Antibody recognition of an AsnC/Lrp ligand-binding domain

The target was an AsnC/Lrp transcription regulator ligand-binding domain protein from Nitrososphaerota: MAEAYVLINCEIGSEEKVIEELKTIDGVNEVHGTFGAYDILAKVESDQVETLRETITWKIRKIGKIRSTLTLMGIEGQS

The starting binder was an antibody Fv: VH: EVQLQQSGPELVKPGASVKMSCKASGYEFTVNPMHWVKQKPGQGLEWIGYIFPIFDEIKYNEKFKGKATLTSDKSSSTAYMELSSLASEDSAVYYCARKYLPIGLDYWGQGTLVTVSA VL: NIMMTQSPSSLAVSAGEKVTMSCKSSQSLYQEITERNKLAWYQQKPGQSPKLLIYWASNRYSGVPDRFTGSGSGTDFTLTISSVQAEDLAVYYCHQSYKPHTFGGGTKLEIK

Co-folded model of the target and the binder:
Amino acid sequence: MAEAYVLINCEIGSEEKVIEELKTIDGVNEVHGTFGAYDILAKVESDQVETLRETITWKIRKIGKIRSTLTLMGIEGQS
Amino acid sequence: EVQLQQSGPELVKPGASVKMSCKASGYEFTVNPMHWVKQKPGQGLEWIGYIFPIFDEIKYNEKFKGKATLTSDKSSSTAYMELSSLASEDSAVYYCARKYLPIGLDYWGQGTLVTVSA
Amino acid sequence: NIMMTQSPSSLAVSAGEKVTMSCKSSQSLYQEITERNKLAWYQQKPGQSPKLLIYWASNRYSGVPDRFTGSGSGTDFTLTISSVQAEDLAVYYCHQSYKPHTFGGGTKLEIK
């Protein structure tokens, strides 16, 4: 099981719509609005790293009103 | 300004437990993991684990499973670590450190000294 | 667990000299999905908490003087101090955050 966190900035006033779209994507398990440097924090999971990358690159980044994303890998299983 | 204020030093007997705190201010506590790091006197740094409050996610270094228990209180922006079954090898300074997700452990508390003496 | 080996364990140099210290990991720290080497350097001065110097192998954290340079990739990493200052007296730790977290044993730098 591979995990990633995606930090998202979006156009002003579009946060709720982007959150709703994110929640429709398979593998996007949690989505939270935030304050400060990023507008949205999403947790993405998949049993395959390639699927995880495709979800982020093709599904999340294609959502309208997103200005930028930053991907961070989560901890994979035991060290 | 980001600050991590840790609880004061603890002098404890072998076999006891201690619970220390790390109060965060100046940033959004729940969206940044809080890490804990051990340093025995005159020795290096050893990673204990983290808690990621918004996800209720806790990860431990295998070495510290059963020894350390990490919790947090989101309403008070405070992270806690409890050490159980204390022994002399647990005598150390324990740091909390905020992981700013894009970068690293960029803010550290002042440390909590734990001394286990018979 | 990923082992992190630092060398030398200690060294002493005169102010103004160049210092190089090594950090080697037992596994590659290059994470493909993020395209980053998950390696950081920390400085701990006597009696103080550690401070972040370098992240992603080569990026200086805010406020870190440009005499500090991180380099390397994969399993071999280097911290270089181009002209050592008296205030650089510290222990320097490397740290991997690839899987999950390990500090190196440290390199103690003394200034003469």

The site centered on the target's strands, where Y5, L7, L41, L70, L72 and M73 offered a largely hydrophobic surface beside the polar E3, E30, H32 and K43. The heavy chain covered most of it, while the light chain reached M73 and the helical residues L52 and R53. Binder residues are marked heavy or light, unmarked residues are the target's, and numbering is sequential along each chain. All structures and effects on binding were computed predictions, not measurements.

1. Heavy V31T + F52L + L101W was tried on the starting sequence, the initial working design. The valine had touched T34 and L41, the phenylalanine Y5 and L41, and the leucine L7 and L72. The calculation disfavored the variant and gave it no reliable pose. Three hydrophobic contacts were altered together, so none could be singled out.

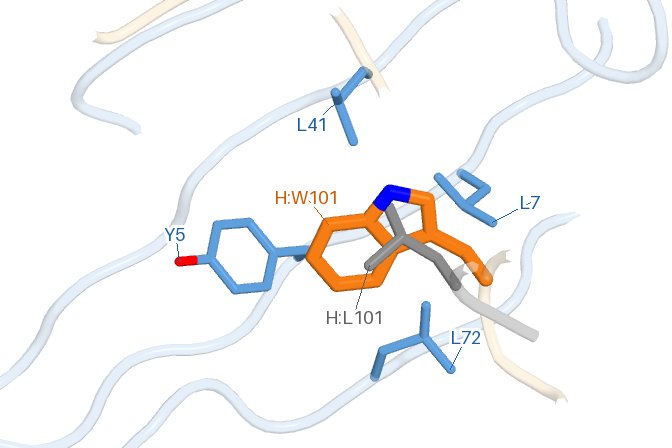
Heavy L101W is laid onto the earlier design's pose, with the old side chain gray, the new one orange, and target Y5, L7, L41 and L72 blue. Each close-up shows one of several predicted models, with close polar atoms joined by dashes; the text goes by what most predictions agree on, which may be fewer bonds.

2. Heavy F55W + light P100K enlarged a ring lying against Y5, E30, H32, L41 and K43, and replaced a proline that grazed S79. This pair was disfavored. The antibody could not be placed with confidence, leaving open whether the bulk or the new charge was responsible.

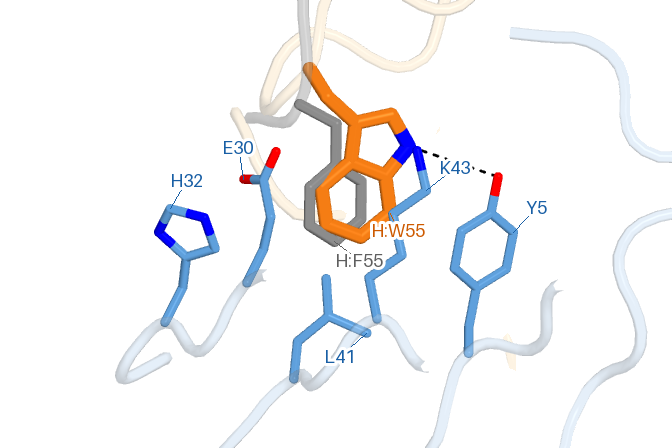
Heavy F55W is shown with target Y5, E30, H32, L41 and K43.

3. Heavy L101I + light Q31H changed the leucine on L7 and L72 and a glutamine resting on M73. The calculation disfavored it. No dependable pose emerged, although isoleucine's branching near the backbone may have fitted the leucine's place poorly.

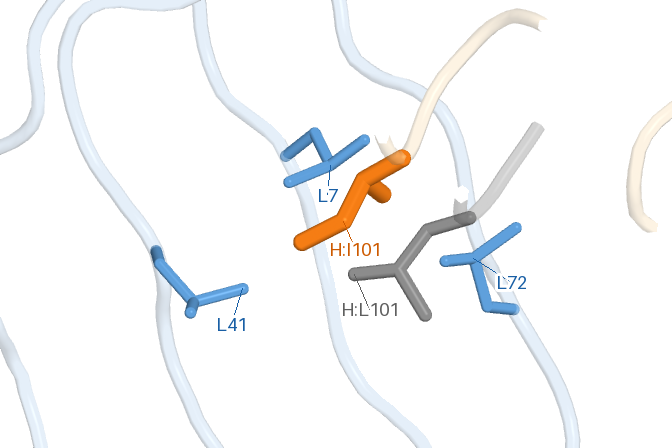
Heavy L101I is shown with target L7, L41 and L72.

4. Heavy F52W + light K38Q + light H101M replaced the phenylalanine on Y5 and L41 and two residues without lasting target contacts. The set was favored by the calculation and became the working design. Tryptophan kept both partners, the new light residues made no regular contact, and heavy V31 lost L41. The broader indole ring may have covered the hydrophobic patch better, though its contribution was not isolated.

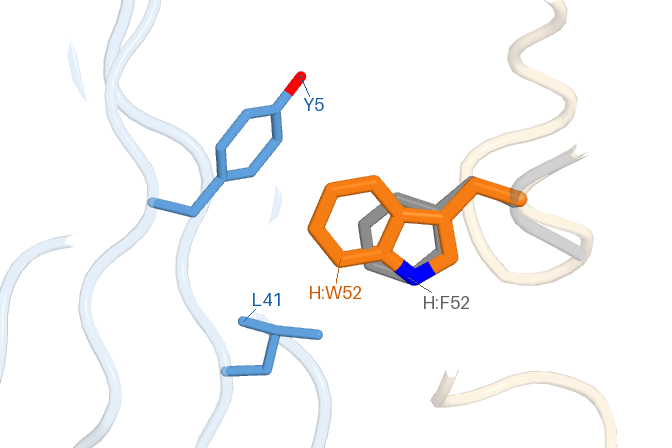
Heavy F52W is shown with target Y5 and L41.

5. Heavy E57D + P102N shortened a glutamate that hydrogen-bonded to Y5 and formed a salt bridge with K43, close to the like-charged E3. The proline had packed against L7, L70 and L72. The calculation disfavored these changes. Aspartate kept the Y5 bond and stayed near E3 but lost the bridge. Asparagine bonded to the T71 backbone, retaining only L72 for packing, and light I33 and T34 also lost contacts. One new hydrogen bond apparently did not repay these losses.

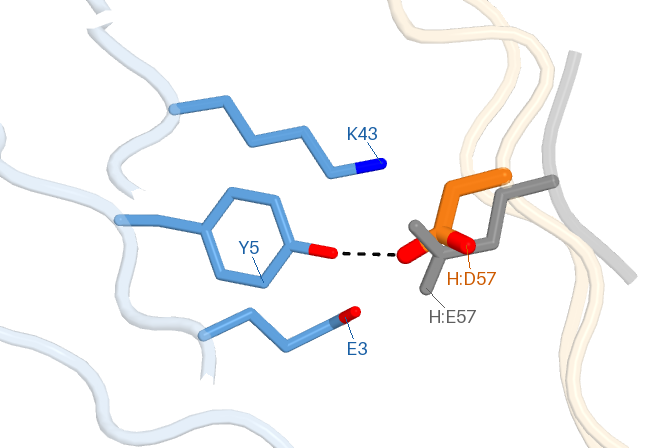
Heavy E57D is shown with target E3, Y5 and K43.

6. Heavy Y100E + light P100A replaced a tyrosine that brushed A37 and a proline that now packed against I75. Favored by the calculation, both changes were carried forward. The glutamate had no stable partner, and the alanine only grazed I75. Light E32 lost a salt bridge with R53, light I33 lost I56, and light T34 lost L72. The contacts did not explain the gain.

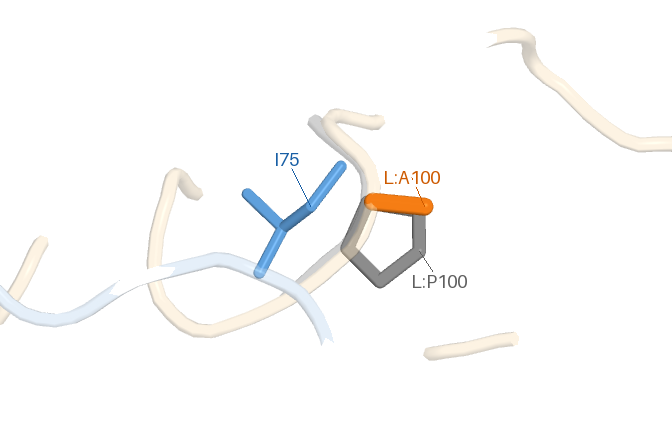
Light P100A is shown with target I75.

7. Heavy E28D + N32Q shortened a glutamate bonded to the F35 backbone and lengthened an asparagine with no regular target partner. The calculation favored the pair, and it entered the working design. Neither new residue held a target contact, although light T34 regained L72. Any benefit was probably indirect, perhaps through loop shape.

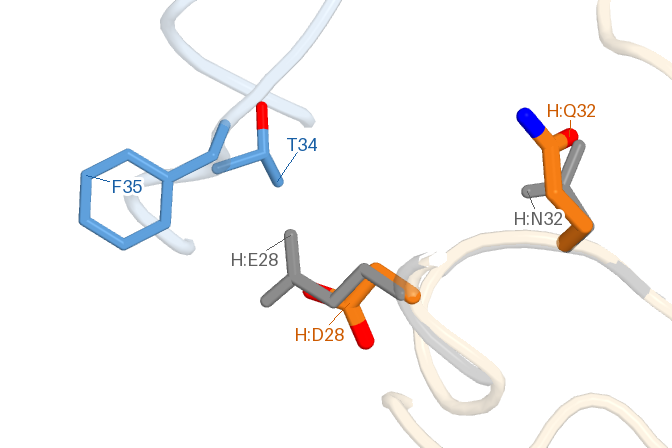
Heavy E28D and N32Q are shown with target T34 and F35.

8. Heavy F55R + E57Y + L101Y changed the ring spanning Y5, E30, H32, L41 and K43, the glutamate bonded to Y5 and K43, and the leucine on L7 and L72. The variant was strongly disfavored and had no trustworthy pose. Removing an aromatic contact and an acidic partner while placing arginine near K43 plausibly upset both packing and charge pairing.

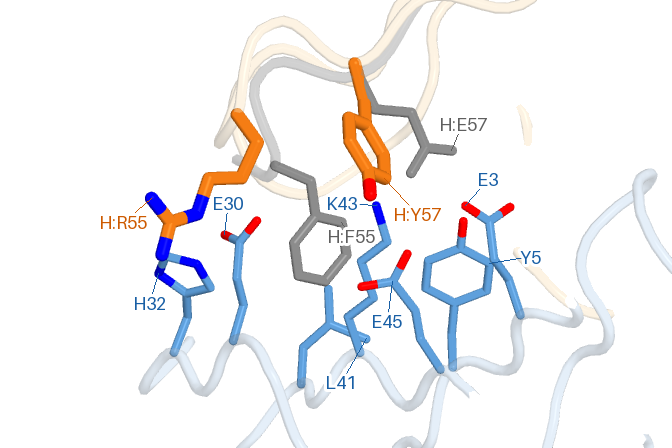
Heavy F55R and E57Y are laid onto the earlier design's pose beside target E3, Y5, E30, H32, L41 and K43.

9. Heavy E57K + P102G reversed the charge facing E3 and K43 and removed the proline ring from L7, L70 and L72. The calculation disfavored the result. Lysine bridged to E3 and bonded to Y5 and the E76 backbone, but the K43 bridge disappeared and heavy K59 lost its own bridge to E3. Glycine only skimmed L70 and L72, though light W56 gained L70. The lysine seemed to displace an existing partner, while glycine probably loosened the loop.

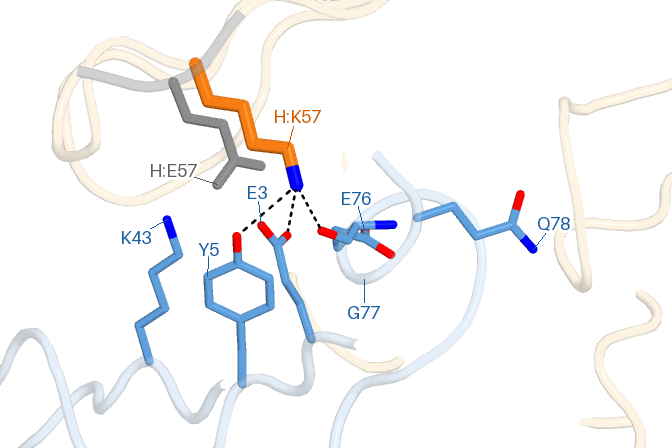
Heavy E57K is shown with target E3, Y5, K43 and E76.

10. Heavy W52F + I54V trimmed the tryptophan on Y5 and L41 and an isoleucine that packed against H32 and L41 and bonded to H32 through its backbone. The calculation strongly disfavored this trial. Phenylalanine kept both partners, but valine retained only the H32 packing; light W56 gained L70. Thinner coverage around L41 and the lost hydrogen bond were likely costs.

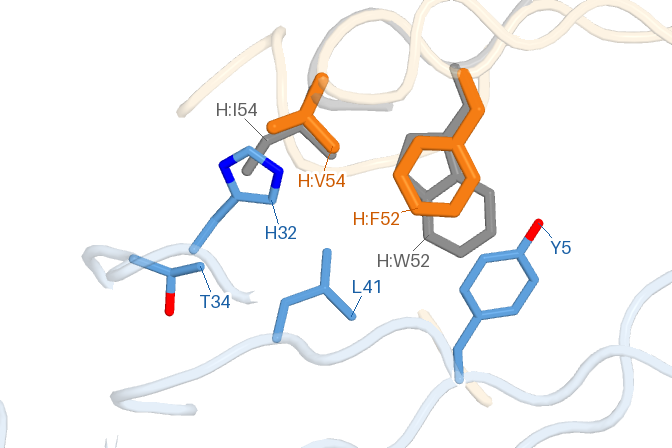
Heavy I54V and W52F are shown with target Y5, H32, T34 and L41.

11. Heavy Q32S + heavy W52F + light Y30F changed the same tryptophan on Y5 and L41, along with two residues lacking steady contacts. It too was strongly disfavored. The smaller ring kept its partners, the other two residues gained none, and heavy P102 lost L72. This fitted a preference for tryptophan without proving it.

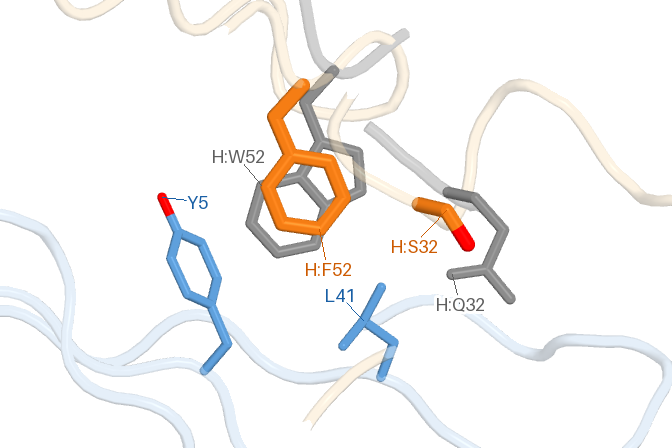
Heavy W52F and Q32S are shown with target Y5 and L41.

12. Heavy F55W + light Y98E enlarged the ring on Y5, E30, H32, L41 and K43 and replaced a tyrosine that brushed G74. The combination was disfavored by the calculation. Tryptophan kept those partners and added A42, while glutamate found none. Either the larger ring fitted less comfortably or the light change outweighed it.

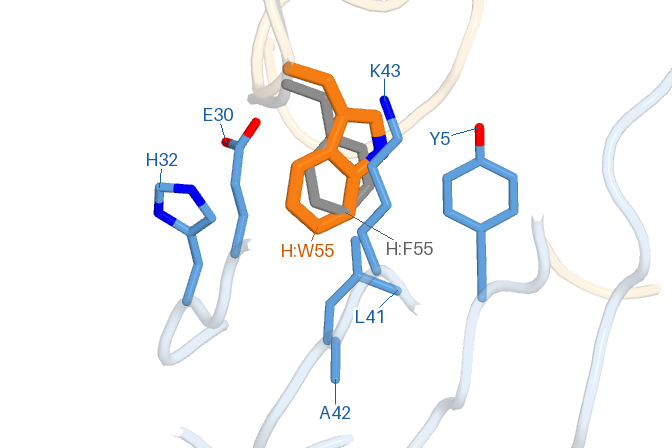
Heavy F55W is shown with target Y5, E30, H32, L41, A42 and K43.

13. Heavy Y50F + L101I removed the hydroxyl from a tyrosine on I75 and reshaped the leucine on L7 and L72. The calculation strongly disfavored the pair. Both kept their partners, isoleucine added L41, and the light chain gained packing on L70 and M73. However, heavy K59 lost its bridge to E3, which may have mattered more than the added contacts.

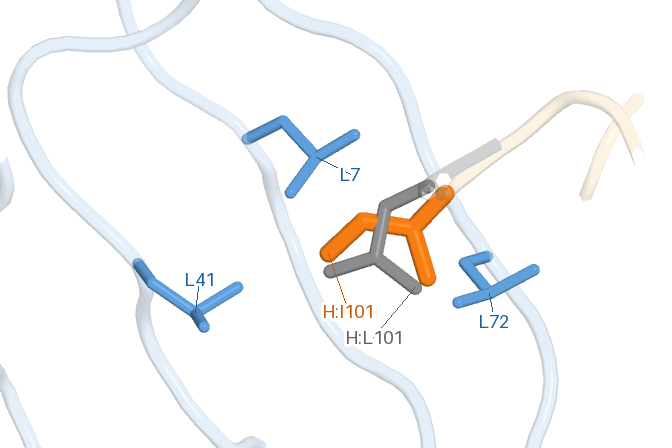
Heavy L101I is shown with target L7, L41 and L72.

14. Heavy I54F + light I33D replaced two isoleucines, the first on H32 and L41, the second on L52, R53 and M73. Strongly disfavored, this variant had no well-defined pose. Aspartate might in principle have paired with R53, but burying its charge beside L52 and M73 was probably costly, and phenylalanine may have crowded H32.

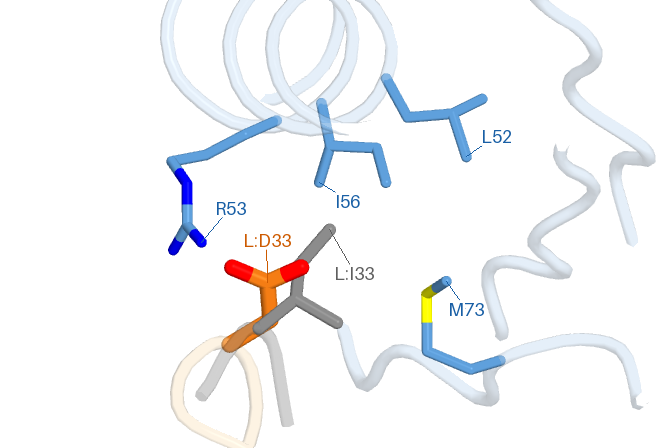
Light I33D is laid onto the earlier design's pose beside target L52, R53, I56 and M73.

15. Heavy E57G + light Y98L removed the side chain bonded to Y5 and K43 and replaced the tyrosine grazing G74. The calculation strongly disfavored it. Neither replacement kept a target contact, and heavy P102 lost L72. Relief from repulsion by E3 apparently could not offset the missing polar bonds.

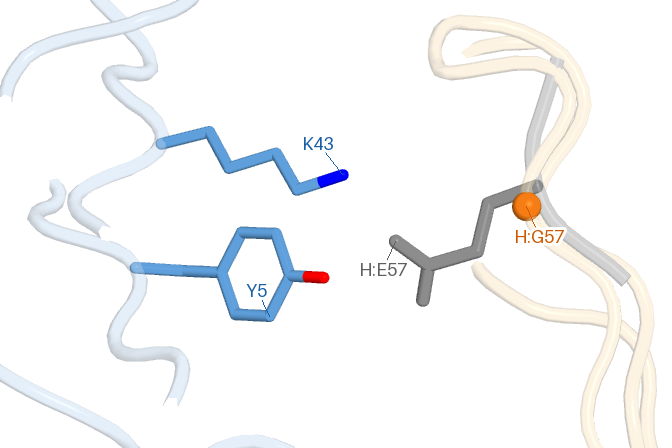
Heavy E57G is shown with target Y5 and K43.

16. Heavy W52V + light K99Y exchanged the tryptophan on Y5 and L41 and a lysine in slight contact with I75. The variant was strongly disfavored, and its placement was uncertain. Valine was probably too small to cover the patch, though the tyrosine could also have contributed.

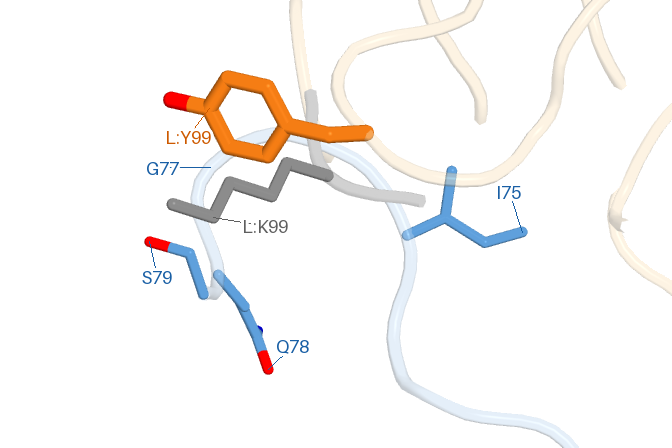
Light K99Y is shown with target I75, G77, Q78 and S79.

The best design was the working design from trial 7, carrying heavy E28D + N32Q + F52W + Y100E and light K38Q + P100A + H101M. The calculation strongly favored it over the start, and its interface was predicted with moderate confidence.

Its sequence was: VH: EVQLQQSGPELVKPGASVKMSCKASGYDFTVQPMHWVKQKPGQGLEWIGYIWPIFDEIKYNEKFKGKATLTSDKSSSTAYMELSSLASEDSAVYYCARKELPIGLDYWGQGTLVTVSA VL: NIMMTQSPSSLAVSAGEKVTMSCKSSQSLYQEITERNQLAWYQQKPGQSPKLLIYWASNRYSGVPDRFTGSGSGTDFTLTISSVQAEDLAVYYCHQSYKAMTFGGGTKLEIK

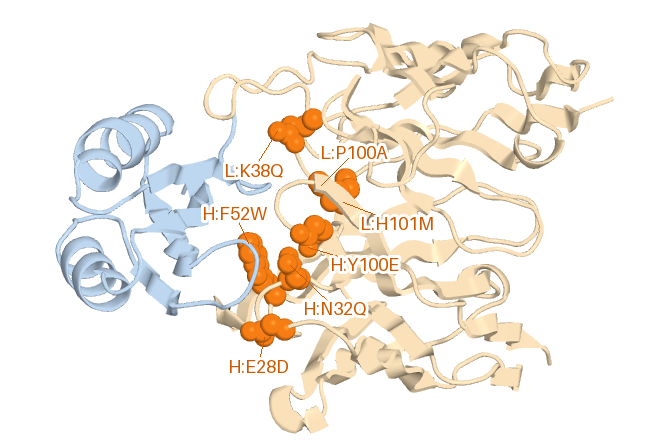
The whole final complex is shown with the target pale blue, the binder pale orange, and side chains that differ from the start as orange spheres.

Against this target, the predictions favored a closely fitted hydrophobic cover over Y5, H32 and L41, supplied by tryptophan at heavy 52, isoleucine at heavy 54 and phenylalanine at heavy 55. Beside it they favored paired charges, with heavy E57 long enough to reach K43 as well as Y5, and heavy K59 meeting E3. Heavy L101 and P102 covered the target's L7, L70 and L72, the aromatic heavy W47 and Y50 met I75, and the nonpolar light I33 lay against L52, R53 and M73.

Because changes always came in groups, the preferences at single positions remained inferences. The predictions argued against shrinking heavy 52, resizing heavy 54 or 55, reshaping heavy 101 or 102, charging light 33, or giving up either heavy-chain salt bridge, even in exchange for additional contacts.